Designing a minibinder against a Brevundimonas BLUF domain protein

The surface this binder covers on its target, a BLUF domain-containing protein from Brevundimonas, includes a helix bearing leucines and charged residues, a loop containing a tryptophan, and a helical stretch near the C terminus. The binder has 64 residues and three helices. Every structure and outcome here is a prediction, and none rests on a binding measurement.

Target sequence: MPAHPSSHDIEDTDMAEQIQQLAFRSEAATASESLSGLLDILSGAQRRNREADLTGAIAVSGARYFQVLEGDEDAIQTTLARIEADPRHQNVEVVARRPVTHRSFGAWSLASPTMLPSLKLQIDLAISACDEDCDYAISLLRSVVMNQHLNGRLLAA

Starting binder: NESDFFGLSAEERAAYAEEIREELQRIYDSATDEERRRDTADLLDRARAAKTPEEILSLFFPNN

A model of the two together, with the target as the first chain:
């Protein structure tokens, strides 16, 4: 029996292709302040993610990074390869790579909560939990991102 | 002090915004790669155009 799953109408099934969610942790290759390391990563990553229709967020605590990226499978693979080759990262480890039906961070090319006292515990928990309970870690990161984003917009008004 | 659950105090926001500008300037000045220099310049330009410290925080939540 010939397989026809790839012969589905491309309008719905191909355009409803799974969004891939990649979660990974890594470490800064050199000791640096968390803000310095974060800004260095953001320089370029936000633009490249936007150009590739990737969305996501990053948590930074000391030299530890936890990042979630969402989008097309090929864009995810290309970006992961770039990160693995980037001398600024080391010990890159994928903790989850799976299809999802919705983006958790769809409003942002790369949301980056800062390490402020009010958010530090949640950021540290997200980074610490990522290996054993990635869903929980992503949920914590999303809560931190939404909290800082909302507070920032309210204070800017 | 109103910074604990709703974000930074006004003083903390101003200090953090200044730190962000200074660090972006250092990254820009030290960049040897043209692509990285250009990408840092974009962030630095947005940080300089910000009229309040709060607008600098938007650098961390870029629209897709």
């Amino acid at each position: 029996m010939p397989a026809h799953p790839s012969s589905h109408d491309i309008e719905d099934t191909d355009m409803a292709e799974q969004i891939q969610q990649l979660a990974f942790r890594s470490e800064a290759a050199t000791a640096s302040e968390s803000l310095s390391g974060l800004l260095d990563i953001l320089s370029g990553a936000q633009r490249r993610n936007r150009e590739a229709d990737l969305t996501g967020a990053i948590a930074v605590s000391g030299a530890r990074y936890f990042q979630v990226l969402e989008g097309d499978e090929d864009a995810i693979q290309t970006t992961l390869a770039r990160i693995e080759a980037d001398p600024r990262h080391q010990n890159v480890e994928v903790v989850a790579r799976r299809p999802v039906t919705h983006r958790s961070f769809g409003a942002w090319s790369l949301a980056s909560p800062t390490m402020l006292p009010s958010l530090k515990l949640q950021i540290d928990l997200a980074i610490s939990a990522c290996d054993e309970d990635c869903d929980y870690a992503i949920s914590l990161l999303r809560s931190v991102v939404m909290n800082q984003h909302l507070n920032g917009r309210l204070l800017a008004a | 002090n109103e910074s604990d659950f709703f974000g930074l105090s006004a003083e903390e926001r101003a200090a953090y915004a200044e730190e962000i500008r200074e660090e972006l300037q250092r990254i820009y000045d030290s960049a040897t790669d043209e692509e990285r220099r250009r990408d840092t310049a974009d962030l630095l330009d947005r940080a300089r155009a910000a009229k309040t410290p709060e607008e600098i925080l938007s650098l961390f939540f870029p629209n897709n």

Initially, the binder's first helix lies along target Leu35, Ser36 and Leu39, its second forms salt bridges with target Asp40, Arg47 and Arg48, and its Phe60 and Phe61 reach toward target Ser112 and Trp108. Each step mutates the binder and is compared with the parent, the best design up to that point.

1. What does I27L do in the first helix? The calculation favors it, and it becomes the parent. Leucine rests against target Leu39 and Asp40 just as isoleucine does, while binder Glu35 loses its salt bridge to target Arg47. These contacts do not explain the gain, though leucine's greater preference for helices may contribute.

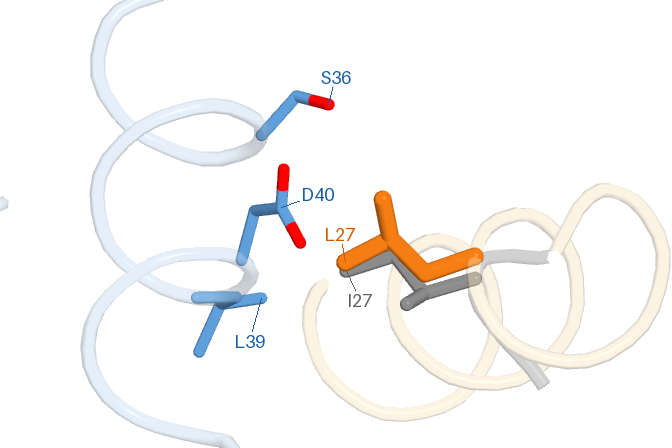
I27L beside target Ser36, Leu39 and Asp40, with the old side chain gray, the new one orange and target residues blue. Only one of the repeated predictions is pictured each time, with dashes for its possible hydrogen bonds; the text goes by what most predictions agree on, which may be fewer bonds.

2. How does D4S/I20V/T52S/F60L fare? It is disfavored, so the parent stays. Binder Phe60, in the third helix, nestles among target Leu38, Leu39, Leu42, Ser112 and Met115, whereas Leu60 keeps only the backbone hydrogen bond to Ser112. Binder Val20 also loses target Leu35, and loop positions 4 and 52 have little or no contact either way. Reduced hydrophobic packing is a plausible cause, but no mutation is isolated.

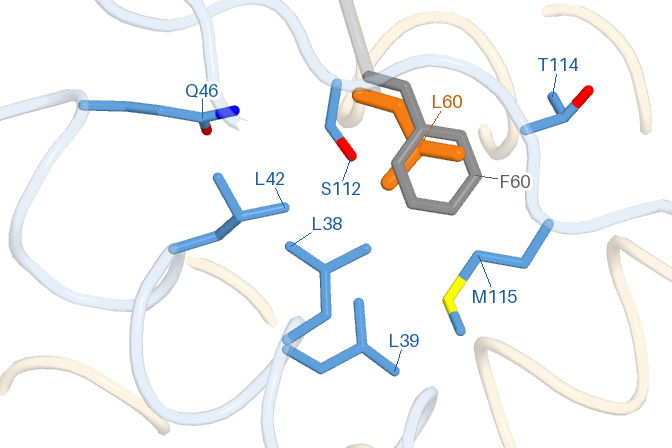
F60L with target Leu38, Leu39, Leu42, Ser112 and Met115.

3. What happens with F61H, in the binder's C-terminal loop? The calculation is indifferent, and the parent is kept. Phenylalanine touches target Trp108, Ala111, Pro113, Val145 and Gln148, while the smaller, more polar histidine retains only Gln148. That so much packing can go without a clear penalty suggests that the phenyl ring is not essential here.

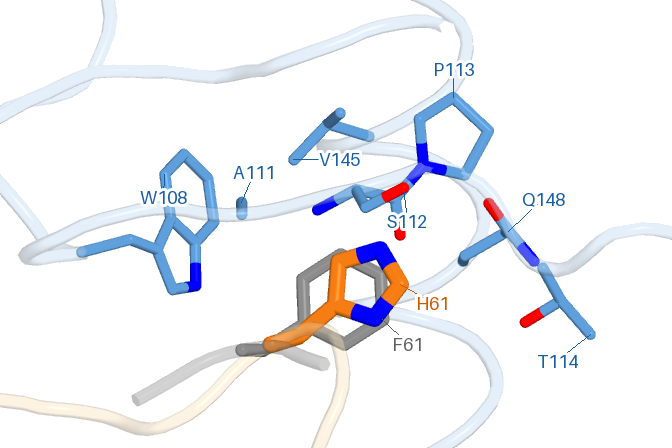
F61H near target Trp108, Ala111, Pro113, Val145 and Gln148.

4. What comes of E19T/E23H/L43I/F61R? This set is strongly disfavored and is dropped. The variant cannot be placed reliably on the target. In the parent, binder Glu19 and Glu23 lie against the target's Leu35 region, and binder Leu43 meets target Leu42 and Ser43. Putting β-branched residues into helices could be costly, as could a charge beside target Trp108 and Val145, but these effects cannot be separated.

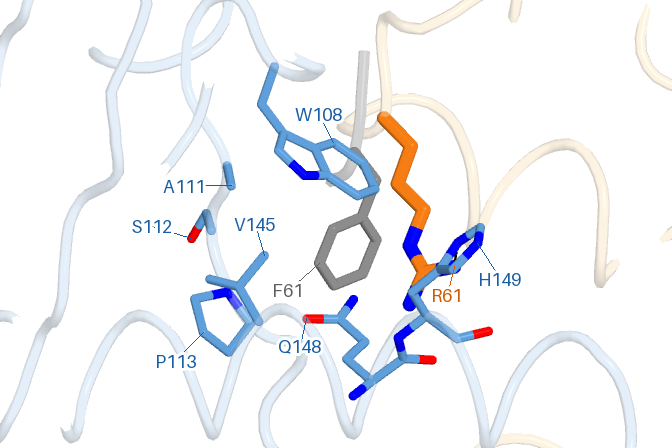
F61R near target Trp108, Ala111, Val145 and Gln148.

5. How does F61Y compare with the parent? It comes out about level and is not adopted. Tyrosine keeps target Trp108, Ala111, Val145 and Gln148, gives up Pro113 and adds a hydrogen bond to Gln148. The site seems to accommodate a polar group on the ring, but the new bond brings no net predicted benefit.

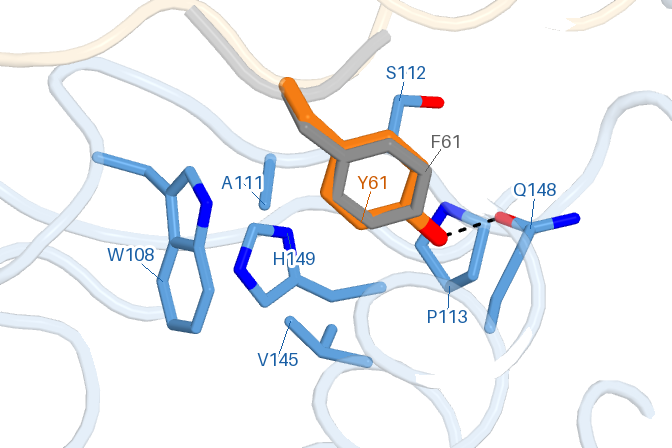
F61Y with target Trp108, Ala111, Val145 and Gln148.

6. What is the effect of Y16F in the first helix? The calculation disfavors it, leaving the parent in place. Binder Tyr16 lies against target Met115 and hydrogen bonds to its backbone. Phenylalanine touches target Leu35 and Met115 but lacks the hydroxyl for that bond. The binder also shifts, and its Asn64 loses a backbone hydrogen bond to target Ala107, so the hydroxyl may help set the whole pose.

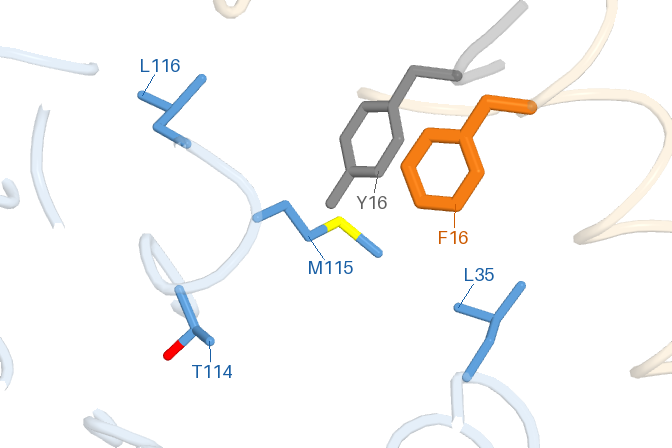
Y16F beside target Leu35, Thr114, Met115 and Leu116.

7. Where does L24Q lead? It is heavily disfavored and goes no further. Binder Leu24, in the first helix, sits against target Leu39, and with glutamine the prediction finds no dependable binding arrangement. A polar amide probably suits this hydrophobic contact poorly, and it may also disturb the binder's own helix packing.

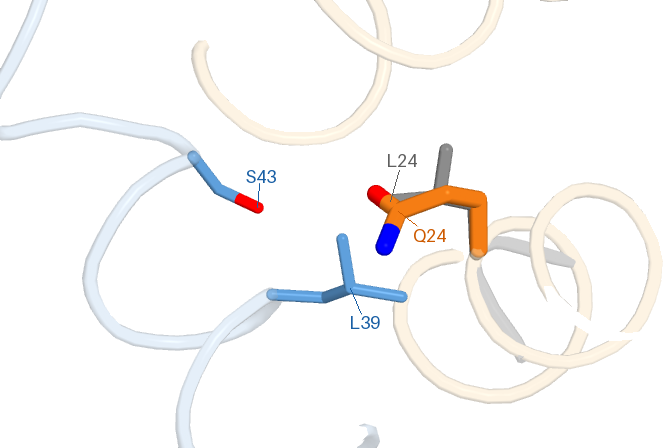
L24Q near target Leu39 and Ser43, with the variant overlaid on the parent's pose.

8. What does the calculation make of L8I/E23Y/F60I/N63Q? It disfavors the combination by a wide margin, and the parent stands. No trustworthy complex emerges. Binder loop residues Leu8 and Asn63 only graze the target in the parent, whereas Glu23 and Phe60 both lie against target Leu39. A bulky tyrosine at 23 or the missing ring at 60 is therefore a likelier cause, though neither is tested alone here.

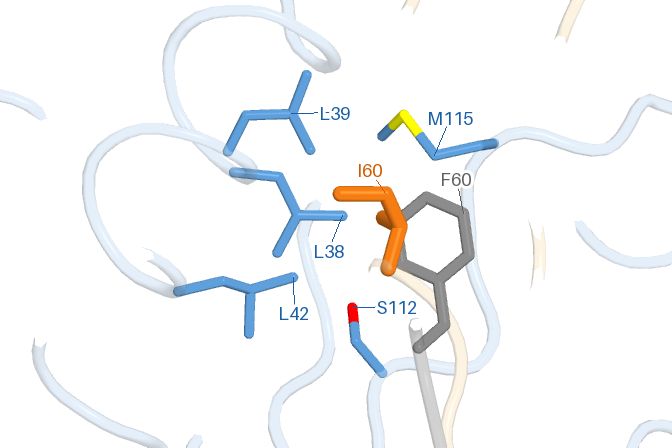
F60I among target Leu38, Leu39, Leu42, Ser112 and Met115, superimposed on the parent's pose.

9. What follows from D39Y in the second helix? This mutation is strongly disfavored and is discarded. Binder Asp39 fits against target Ser43 and Gly44 and forms salt bridges with Arg47 and Arg48. With tyrosine, the binder's placement becomes uncertain. The likely reason is that a large neutral ring both removes the charge pairing and crowds a close approach to the target helix.

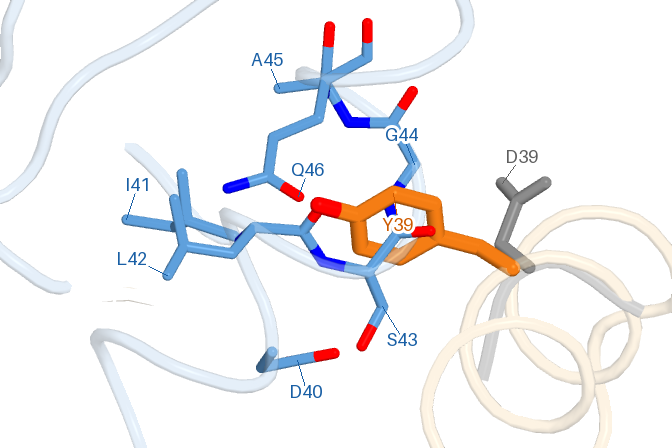
D39Y near target Asp40, Ser43 and Gly44, drawn in the parent's pose.

10. How is F60E received? The calculation disfavors it, so the parent is unchanged. Glutamate leaves the hydrophobic patch around target Leu38, Leu39 and Leu42, loses the backbone bond to Ser112 and touches Trp108 instead. The pose shifts, pulling binder Phe61 from target Pro113 and Val145. A carboxylate appears ill suited to the nonpolar site that the ring fills.

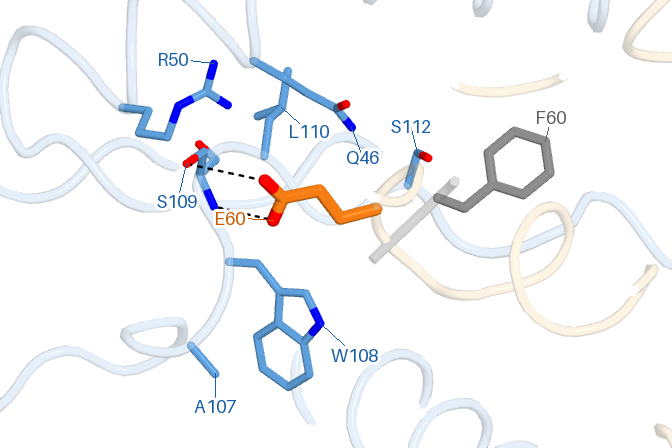
F60E with target Gln46, Arg50, Trp108 and Ser112.

11. What results from N1F/E23A/E54L/F61M? The set is favored and becomes the new parent. Flexible, nonpolar Met61 keeps target Trp108, Ala111, Val145 and Gln148, and exchanges Pro113 for His149. In the third helix, binder Leu54 reaches target Gly152 and Ala156, where glutamate has no lasting contact. Binder Ala23 touches only target Ser36, and position 1 remains free of stable contact. Better nonpolar complementarity may be responsible, but the credit belongs to the group.

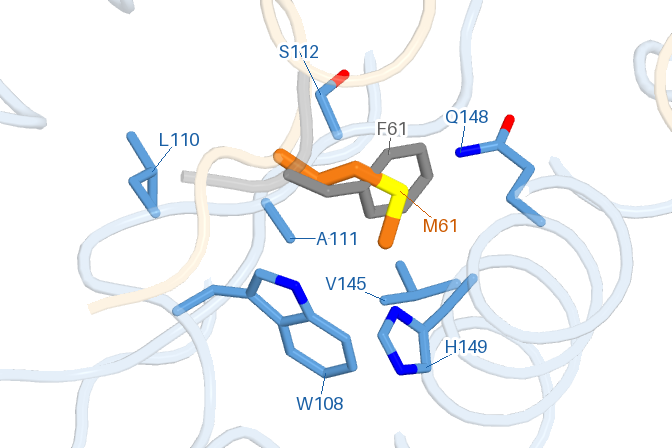
F61M beside target Trp108, Ala111, Val145, Gln148 and His149.

12. What does L54A change? The result is essentially a tie, and the parent keeps Leu54. Alanine merely brushes target Gly152 and Ala156, which leucine contacts more fully. The leucine's packing thus seems to contribute little to the preceding gain, although removal of the original glutamate could still matter.

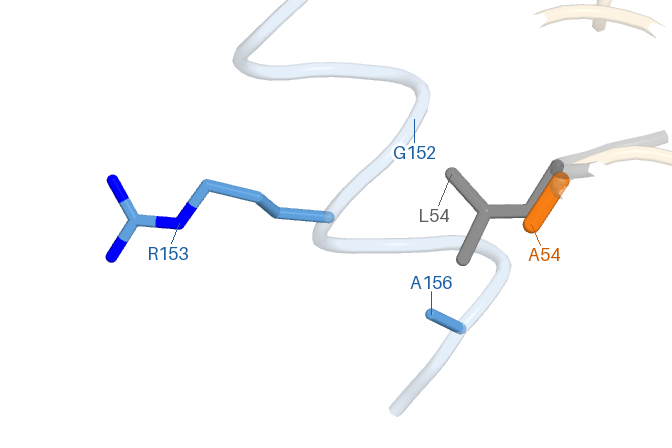
L54A facing target Gly152, Arg153 and Ala156.

13. How does F5L/F6I/I20M/T40Q turn out? It is sharply disfavored and is set aside. In the binder's N-terminal loop, Phe5 spreads over target Gln148, Asn151, Gly152 and Leu155, while Leu5 touches just Leu154 and Leu155. Binder Ile6 adds target Leu116 and Asn151, Met20 adds Leu35, and Gln40 hydrogen bonds to target Asp40. These additions may fail to offset the lost aromatic coverage, though the cause is not isolated.

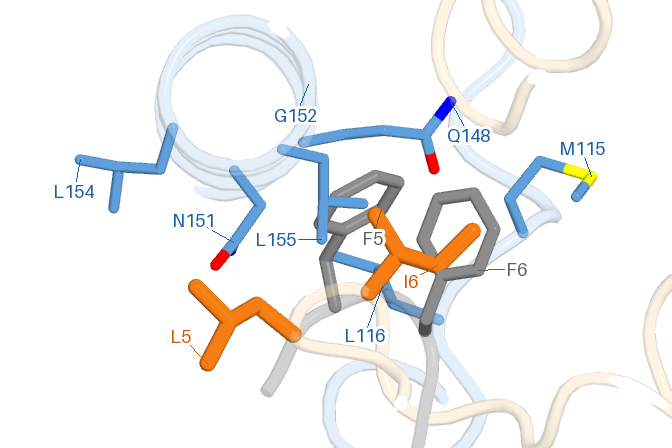
F5L and F6I with target Leu116, Gln148, Asn151, Gly152 and Leu155.

14. What happens under Y16N/E19A/R36K/M61I? The calculation strongly disfavors it, and the parent remains. Binder Tyr16, which in this parent rests on target Leu116, gives way to an asparagine with no persistent contact. Ala19 largely withdraws from target Leu35, Lys36 keeps the salt bridge to target Asp40, and Ile61 trades target Val145 for Pro113. Losing the tyrosine is a reasonable suspect given step 6, but the other mutations may share the cost.

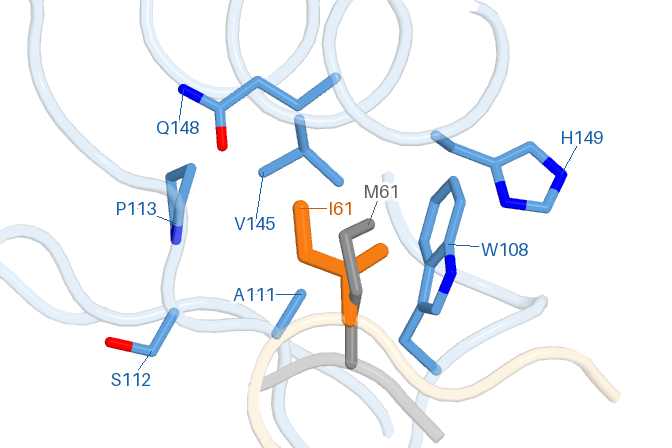
M61I near target Trp108, Ala111, Pro113, Val145 and His149.

15. What is the outcome of L24H/L43M/N63S/N64Y? It is markedly disfavored and is not carried forward. Binder His24 still meets target Leu39, and Met43 gains contact with it. In the tail, Ser63 loses the hydrogen bond to target Trp108, while Tyr64 adds target Arg50 and Thr55 and swaps a hydrogen bond to the target backbone from Ser109 to Leu54. The contacts alone do not explain so large a drop, though another polar residue at 24 recalls step 7.

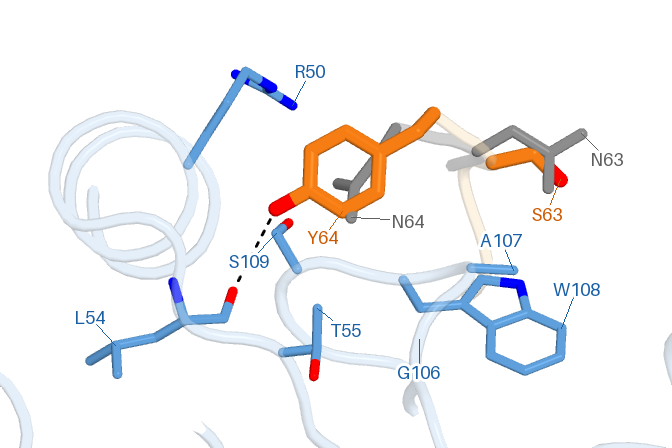
N63S and N64Y beside target Arg50, Thr55, Ala107, Trp108 and Ser109.

16. What does L8T do in the N-terminal loop? It is disfavored by the calculation, so Leu8 stays. Both side chains touch target Leu116, and other contacts rearrange without an obvious net loss. The smaller, more polar threonine may simply be a poorer partner for that leucine.

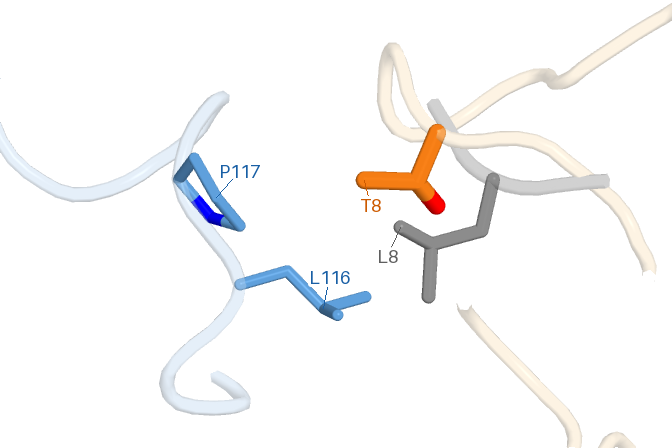
L8T next to target Leu116 and Pro117.

17. How does F6L/Y16T/D39H/F60L compare? The calculation disfavors it heavily, and the parent is retained. The variant has no well-defined position on the target. It replaces the binder's rings against target Leu155, Leu116 and the Leu38 patch, along with the acid paired to target Arg47. Single mutations at 16, 39 and 60 are each disfavored in earlier steps, so several losses may be adding up.

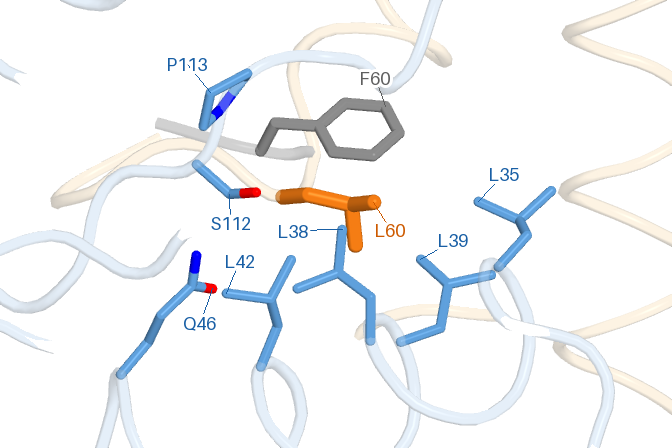
F60L near target Leu35, Leu38, Leu39 and Ser112, with the variant placed in the parent's pose.

The best design is the one from step 11, carrying N1F/E23A/I27L/E54L/F61M. The calculation favors it strongly over the start and models its interface with confidence.

Final binder: FESDFFGLSAEERAAYAEEIREALQRLYDSATDEERRRDTADLLDRARAAKTPLEILSLFMPNN

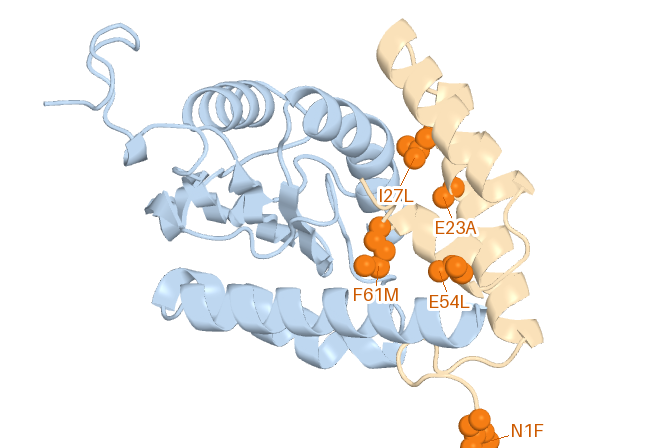
The final complex, with the target pale blue, the binder pale orange and side chains that differ from the start as orange spheres.

The predictions favor a binder that covers the target's exposed leucines with nonpolar side chains: Leu24 and Leu27 against target Leu39, Leu8 against target Leu116, and Phe60 in the patch around target Leu38 and Leu39, with its backbone bonded to Ser112. They also favor a small acid at binder position 39, facing target Arg47, and tyrosine over phenylalanine at 16. Keeping binder Phe5 and Phe6 against the target's C-terminal helical stretch, and Asn63 and Asn64 along the Trp108 loop, looks sensible, though that evidence comes only from combined mutations.

Other positions offer more freedom. Binder position 54 accepts leucine or alanine, and 61, beside target Trp108 and Val145, takes phenylalanine, tyrosine or histidine about equally, with methionine in the best design. The predictions argue against polar residues at 8 and 24, a negative charge at 60 and a bulky neutral ring at 39, and they give no reason to expect that extra contacts alone will strengthen binding.